A binder for this site on an N-acetyltransferase from Pseudoalteromonas has to cover a chemically mixed surface. The site centres on a helix where alanine and leucine lie among lysines and a glutamine, with further hydrophobic side chains on nearby strands. Burying the nonpolar groups is generally favourable, but it also takes water away from their polar neighbours, which then need new partners.

The target sequence is: MYQFENDDSQILEQLLREQIVAYNQAHFDAQRLPLGCKFVDENQQVVAAVAAQLFGNWLQINWLWCDEKARGQGLASKLLSAIELKGKQLGALQVQLDTLDFQAKPFYERRGYEVKYQLDNYPCSGTRYFMEKSLS

The series starts from a helical minibinder of 90 residues: MSLREQVSKLMDEIFTLAMQIFFNNEVEGTDQEQFAFAMKNERFAELMEELQRYYEAYGEDLGLTRSELRQFRWLINMYKLYKTDVAASQ

The two are predicted to dock like this:
């Protein structure tokens, strides 16, 4: 006999992630690998960084950030190039990201990304762009 | 350190140095052109020759993870292509 319970906790969410990861490991010969690169200043403080995840043939870029006072020096461009090469060396054939910022869309398009899908009214009145690039 | 750990650490050092070289010199071009530029750096060449010596000694029997092995193959293939291009230009 199974009982219904409401549960909005992150503990439940983590349990489900673990179950899905275990199921996927039984069906795919691939492990999720965190990847990243950063620029640091003279005091070893991070001023720009990229964080991604490699999963088989795909590189997922989750975060790309540059501190306001470090902007205008091409650091985001350099980080994107570095993480793409790292992913390519590690076997990725494609890279994927999403962005809410329509002004960031041209930045990625100039670097060979294409919009493949979008969510309108996201989260409320904006648009979420899902973009991909071939690394071959 | 295990054999795997030695090779993995070497590949991380190669990648880091390559990026520093590319950014400091604003290097652009194909993967092969960028690799050839990096080989002009004495330290980068030394690290790649060390990686090649692991390949000559052990082949791919290094205990690498799947991702590490893909990176290893990518680097060794670039080195092979570089050597071929250097020979052809002589």

Every structure and ranking here reflects how a computational model sees the interface, and none comes from an experiment. Each design makes one substitution in the running best, initially the starting sequence, and is compared with it.

Design 1 makes the substitution M19V in the binder's first helix, where methionine lies against the target's A82 and L85. It ranks far lower than the start, and the binder can no longer be placed reliably on the target. Valine is shorter, branches at the β-carbon and is less at home in a helix, so it probably cannot fill the space that methionine occupies.

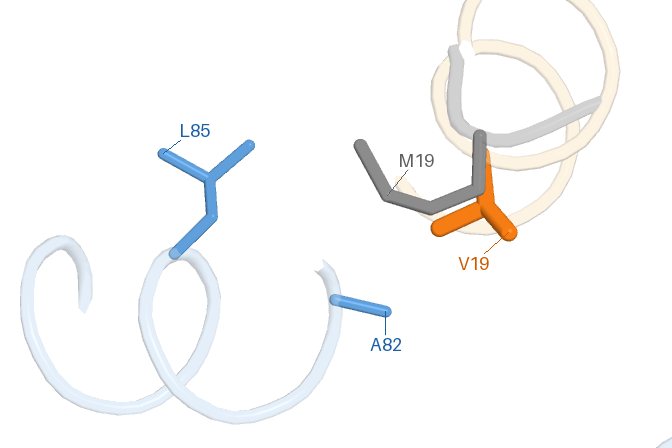
M19V laid onto the earlier design's pose, with the old side chain in gray, the new one in orange and target residues A82 and L85 in blue. These views use one predicted model apiece and draw its polar contacts as dashes; the description keeps to bonds found in a majority of the models.

Design 2 introduces S67P in the binder's fourth helix, at a serine that only grazes the target's L33, L54 and L90. This design ranks far higher and becomes the running best. Proline rests against L54 and L90, and its nonpolar ring plausibly suits these leucines better than a hydroxyl does. Its restricted backbone may also steady this part of the binder.

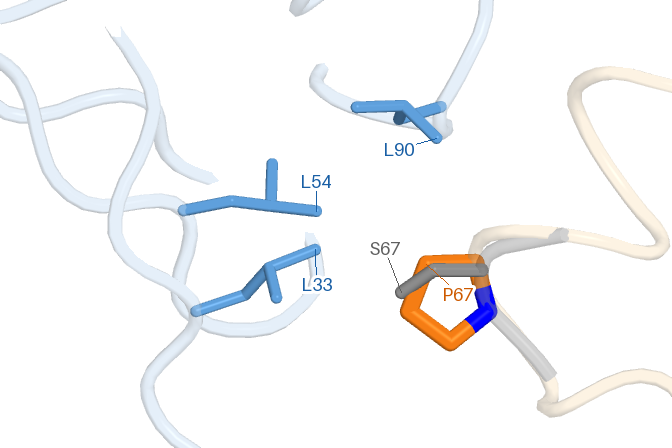
S67P beside target residues L33, L54 and L90.

With P67 carried forward, design 3 tests F23Q, replacing a first-helix ring that contacts the target's F39 and K78. The ranking falls steeply, and no dependable arrangement of the complex emerges. A neutral, flexible amide is presumably a poor replacement for a ring that can meet both an aromatic neighbour and the hydrocarbon stem of a lysine.

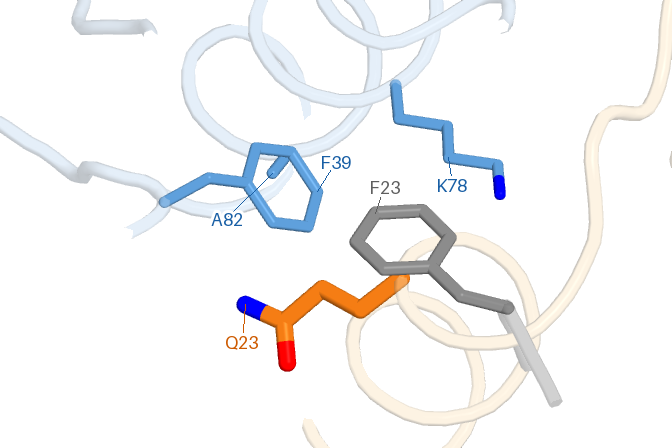
F23Q with the target's F39, K78 and A82.

In design 4, F15Y adds a hydroxyl to another first-helix ring, which covers the target's A82, L85 and K86. The rank is essentially unchanged, so phenylalanine stays. Tyrosine still touches A82 and K86 and donates a hydrogen bond to the backbone of A82, but no longer packs against L85. The polar gain and the nonpolar loss may roughly cancel.

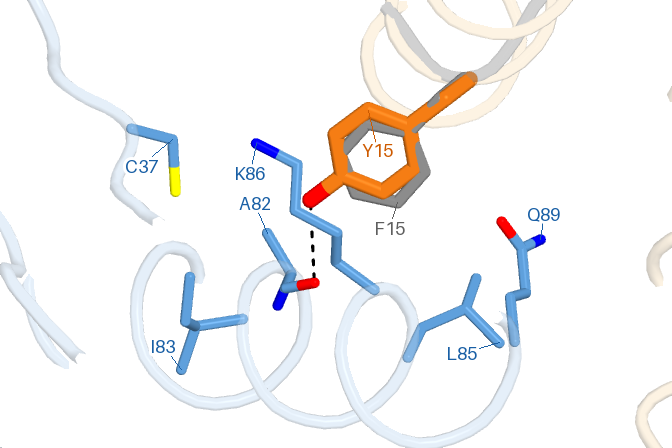
F15Y among target residues C37, A82, I83, L85, K86 and Q89.

Design 5, F15V, takes the same ring away from the target's A82, L85 and K86. It ranks much lower, and the position of the binder becomes uncertain. Since tyrosine is tolerated, the likely requirement is a large side chain that can span this stretch of target helix, which valine cannot do.

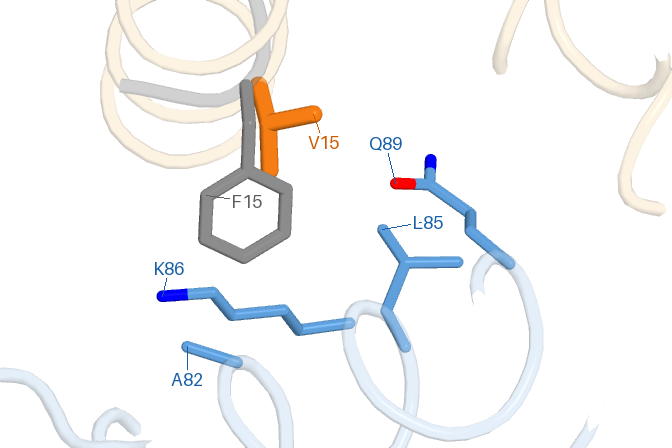
F15V and the target's A82, L85, K86 and Q89.

Design 6 carries W74Q in the fourth helix, where the binder's tryptophan lies across the target's L85 and Q89. The result is a far lower rank. Glutamine keeps the contact with Q89 but gives up L85, which suggests that the broad indole ring matters as a cover for that leucine.

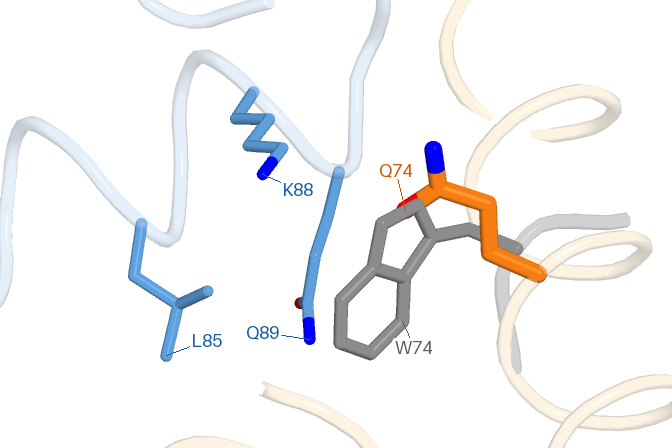
W74Q near target residues L85, K88 and Q89.

The substitution in design 7, I21V, shortens a first-helix residue that has no persistent contact with the target. It ranks about level with the running best and is not kept. Valine likewise stays clear of the target, and although the binder's P67 gains a contact with the target's L33, the ranking does not respond. Losing a methyl group away from the interface appears to matter little.

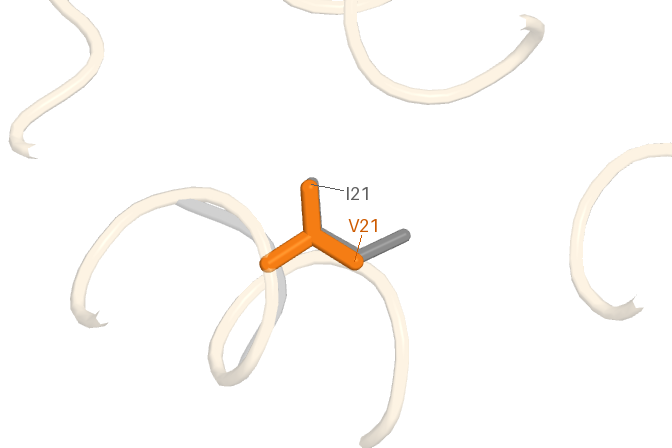
I21V, with no target residue close enough to be drawn.

Design 8 makes M19I, exchanging the methionine that meets the target's A82 and L85 for a hydrophobic residue of similar size. It ranks far lower. Isoleucine reaches only A82, and the binder's neighbouring F15 loses its own contact with that alanine. Taken with M19V, this points to shape: a long, unbranched chain seems able to extend to L85 without disturbing the adjacent ring, whereas β-branched residues fit poorly.

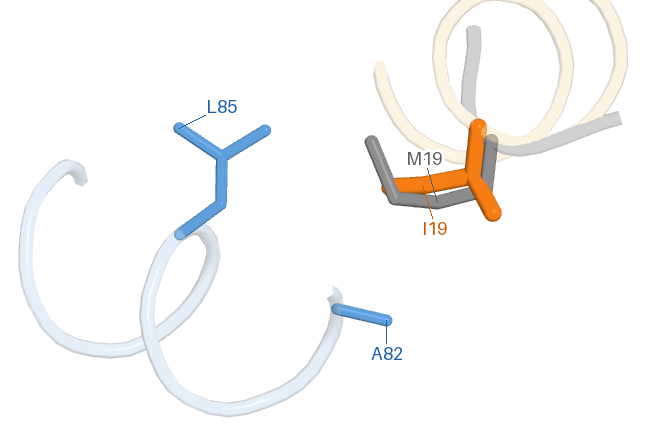
M19I opposite the target's A82 and L85.

In design 9, F23W enlarges the binder ring that sits against the target's F39 and K78. This ranks lower than the running best. Tryptophan retains those partners and adds A82, but the binder's M19 comes away from the target's L85. The larger ring probably crowds the neighbouring packing, so that an added contact comes at the expense of a more useful one.

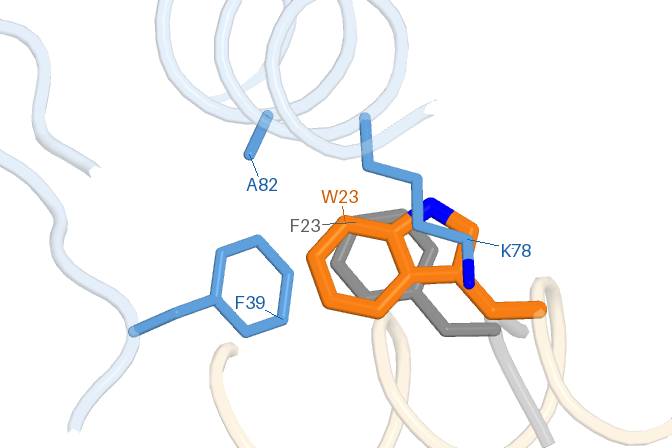
F23W with target residues F39, K78 and A82.

Design 10 places D31P in the binder's second helix, where aspartate forms a salt bridge with the target's K88. Its rank is much lower, and the prediction does not settle on a trustworthy complex. Proline has no charge to offer the lysine and lacks the amide hydrogen used in helical hydrogen bonding, so at this position it may also distort the backbone.

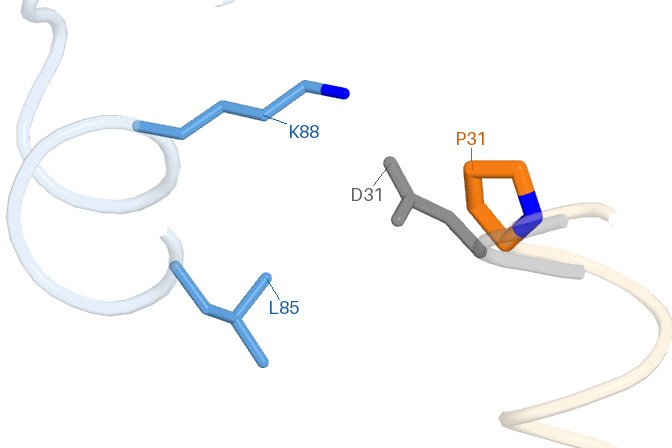
D31P laid onto the earlier design's pose, with the target's L85 and K88.

Design 11 replaces the same partner of the target's K88 through D31T. It ranks lower, though the fall is less severe than with proline. Threonine makes no lasting contact with the target. Because it leaves an ordinary backbone in place, the result suggests that the salt bridge has value of its own.

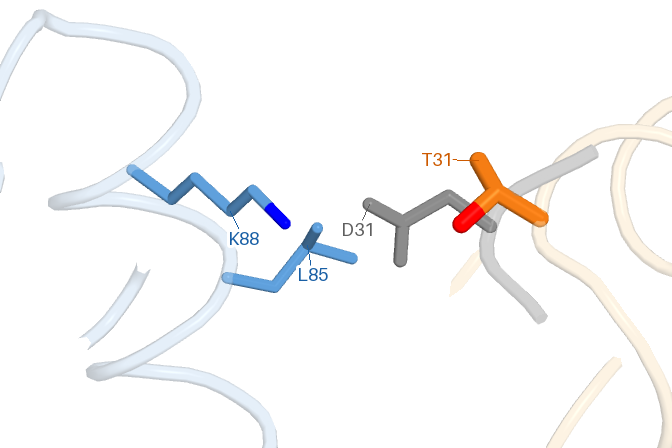
D31T beside target residues L85 and K88.

Design 12 introduces L75Y in the fourth helix, at a leucine that only brushes the target's Q89. It ranks higher and takes over as the running best. Tyrosine both lies against Q89 and forms a hydrogen bond with it. The gain probably comes from a longer side chain with a polar tip, which can engage a glutamine in a way that leucine cannot.

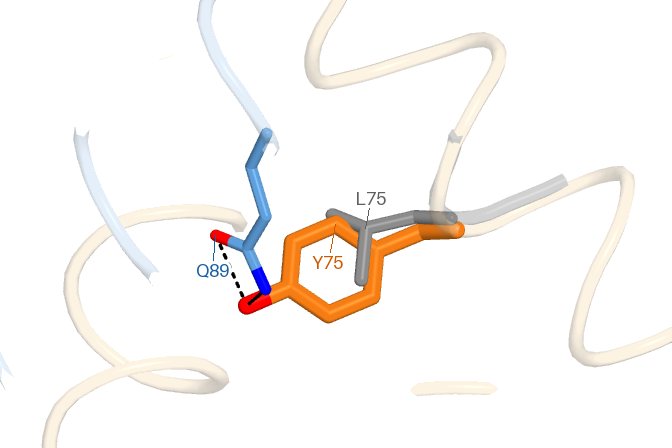
L75Y and the target's Q89.

On a binder that now carries P67 and Y75, design 13 makes F23D at the ring adjoining the target's F39 and K78. A lower rank follows. Aspartate still touches both residues and even forms a salt bridge with K78. That pairing apparently does not repay the loss of aromatic surface and the cost of holding a carboxylate next to F39.

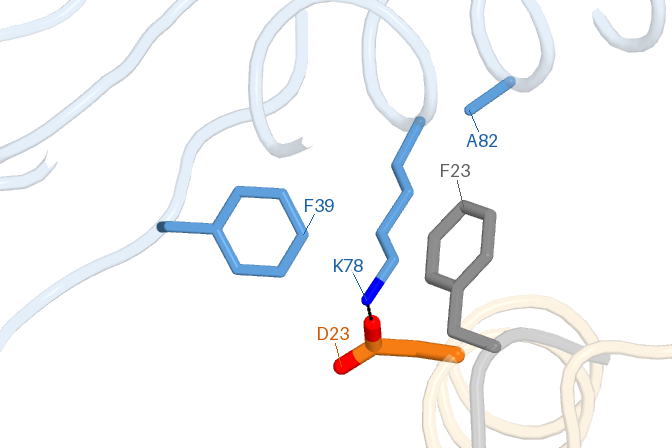
F23D facing target residues F39, K78 and A82.

Design 14 reverses a charge in the fourth helix with R66E, where arginine makes a salt bridge with the target's D29 and a hydrogen bond to its backbone. The ranking hardly moves, and arginine is retained. Glutamate has no stable contact with the target, so those interactions seem dispensable, perhaps because water competes well for them at the edge of the site.

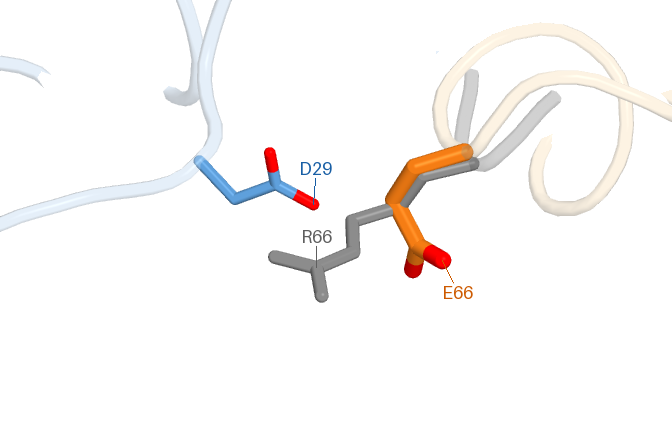
R66E with the target's D29.

In design 15, D31E lengthens the binder's acidic partner for the target's K88 by one methylene group. It ranks about the same and is not adopted. Glutamate preserves the salt bridge and also packs along the lysine. Set beside the threonine and proline variants, this implies that negative charge matters more here than exact length.

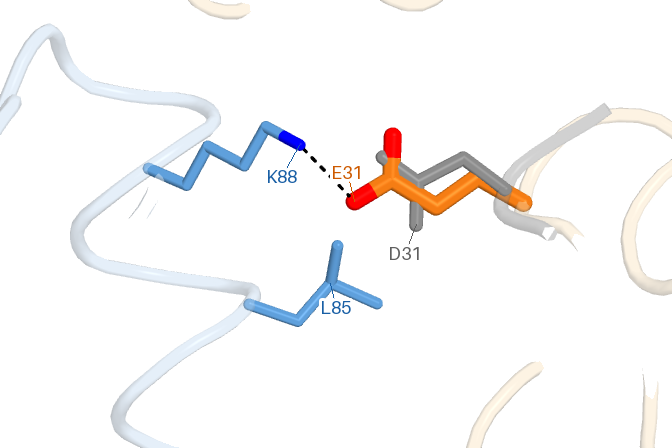
D31E near target residues L85 and K88.

Design 16 tests R70L in the fourth helix, where arginine rests on the target's L90 and the loop residue G91. There is no appreciable change in rank, and the running best stands. Leucine touches L90 but not G91, and the salt bridge from the binder's R66 to the target's D29 disappears. The positive charge at position 70 appears unnecessary, while a purely nonpolar replacement brings no evident benefit.

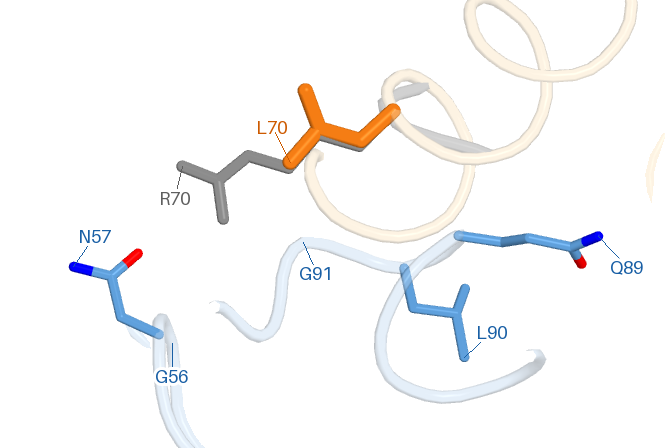
R70L among the target's G56, N57, Q89, L90 and G91.

Design 17, R70N, puts a short amide in place of that arginine beside the target's L90 and G91. The design ranks higher, and N70 is carried forward. Asparagine keeps both contacts and adds a hydrogen bond to the backbone of L90, although the binder's R66 again loses its salt bridge. Carbonyl groups at the end of a helix often lack partners, and asparagine plausibly supplies one where leucine could not.

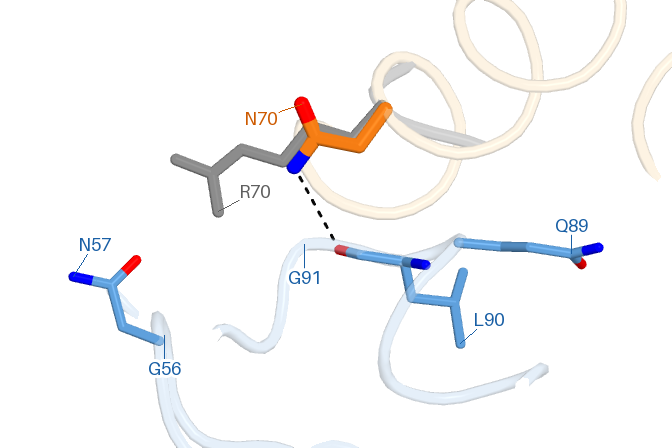
R70N with target residues G56, N57, Q89, L90 and G91.

Design 18 makes Q71R at a fourth-helix glutamine that lies against the target's Q89 and L90 and hydrogen bonds to Q89, including from backbone to backbone. It ranks on a par with the running best, so glutamine remains. Arginine reproduces the same interactions. The backbone bond needs no particular side chain, and either long polar residue seems able to provide the rest.

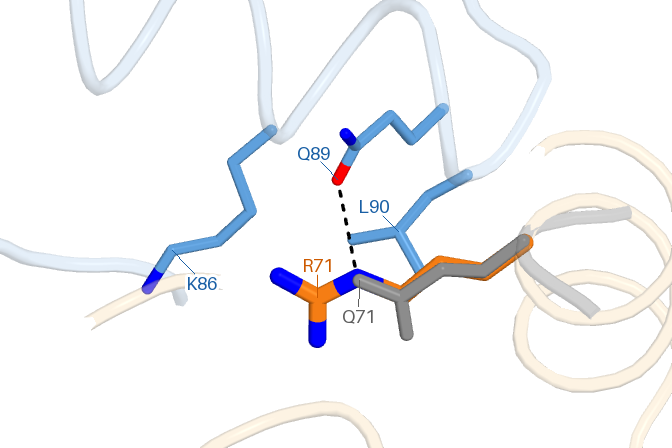
Q71R beside the target's K86, Q89 and L90.

The best design overall is design 17, which combines S67P, L75Y and R70N. It ranks far higher than the start, and its interface is predicted with confidence.

Its sequence is: MSLREQVSKLMDEIFTLAMQIFFNNEVEGTDQEQFAFAMKNERFAELMEELQRYYEAYGEDLGLTRPELNQFRWYINMYKLYKTDVAASQ

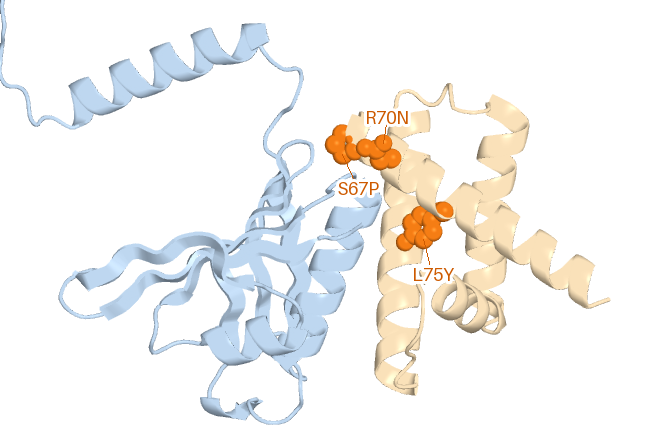
The whole final complex, with the target in pale blue, the binder in pale orange and the side chains that differ from the start as orange spheres.

Against this target, the predictions favour a closely fitted hydrophobic core contributed by binder positions 15, 19, 23 and 74. They call for phenylalanine or tyrosine at 15 over the target's A82 and K86, unbranched methionine at 19 reaching A82 and L85, phenylalanine at 23 against F39 and K78, and tryptophan at 74 across L85 and Q89. Around that core they favour proline at binder position 67 against the target's leucines, an acidic residue at 31 for K88, asparagine at 70 for the backbone of L90, and tyrosine at 75 for Q89. Binder positions 21, 66 and 71 tolerate the replacements tested.

The changes to avoid, by the same predictions, are β-branched residues at 15 or 19, a polar residue or a larger ring at 23, glutamine in place of the indole at 74, and loss of the charge at 31, especially to proline. New polar interactions are favoured where they add to the existing packing, and show no benefit where nonpolar contact is given up to make them.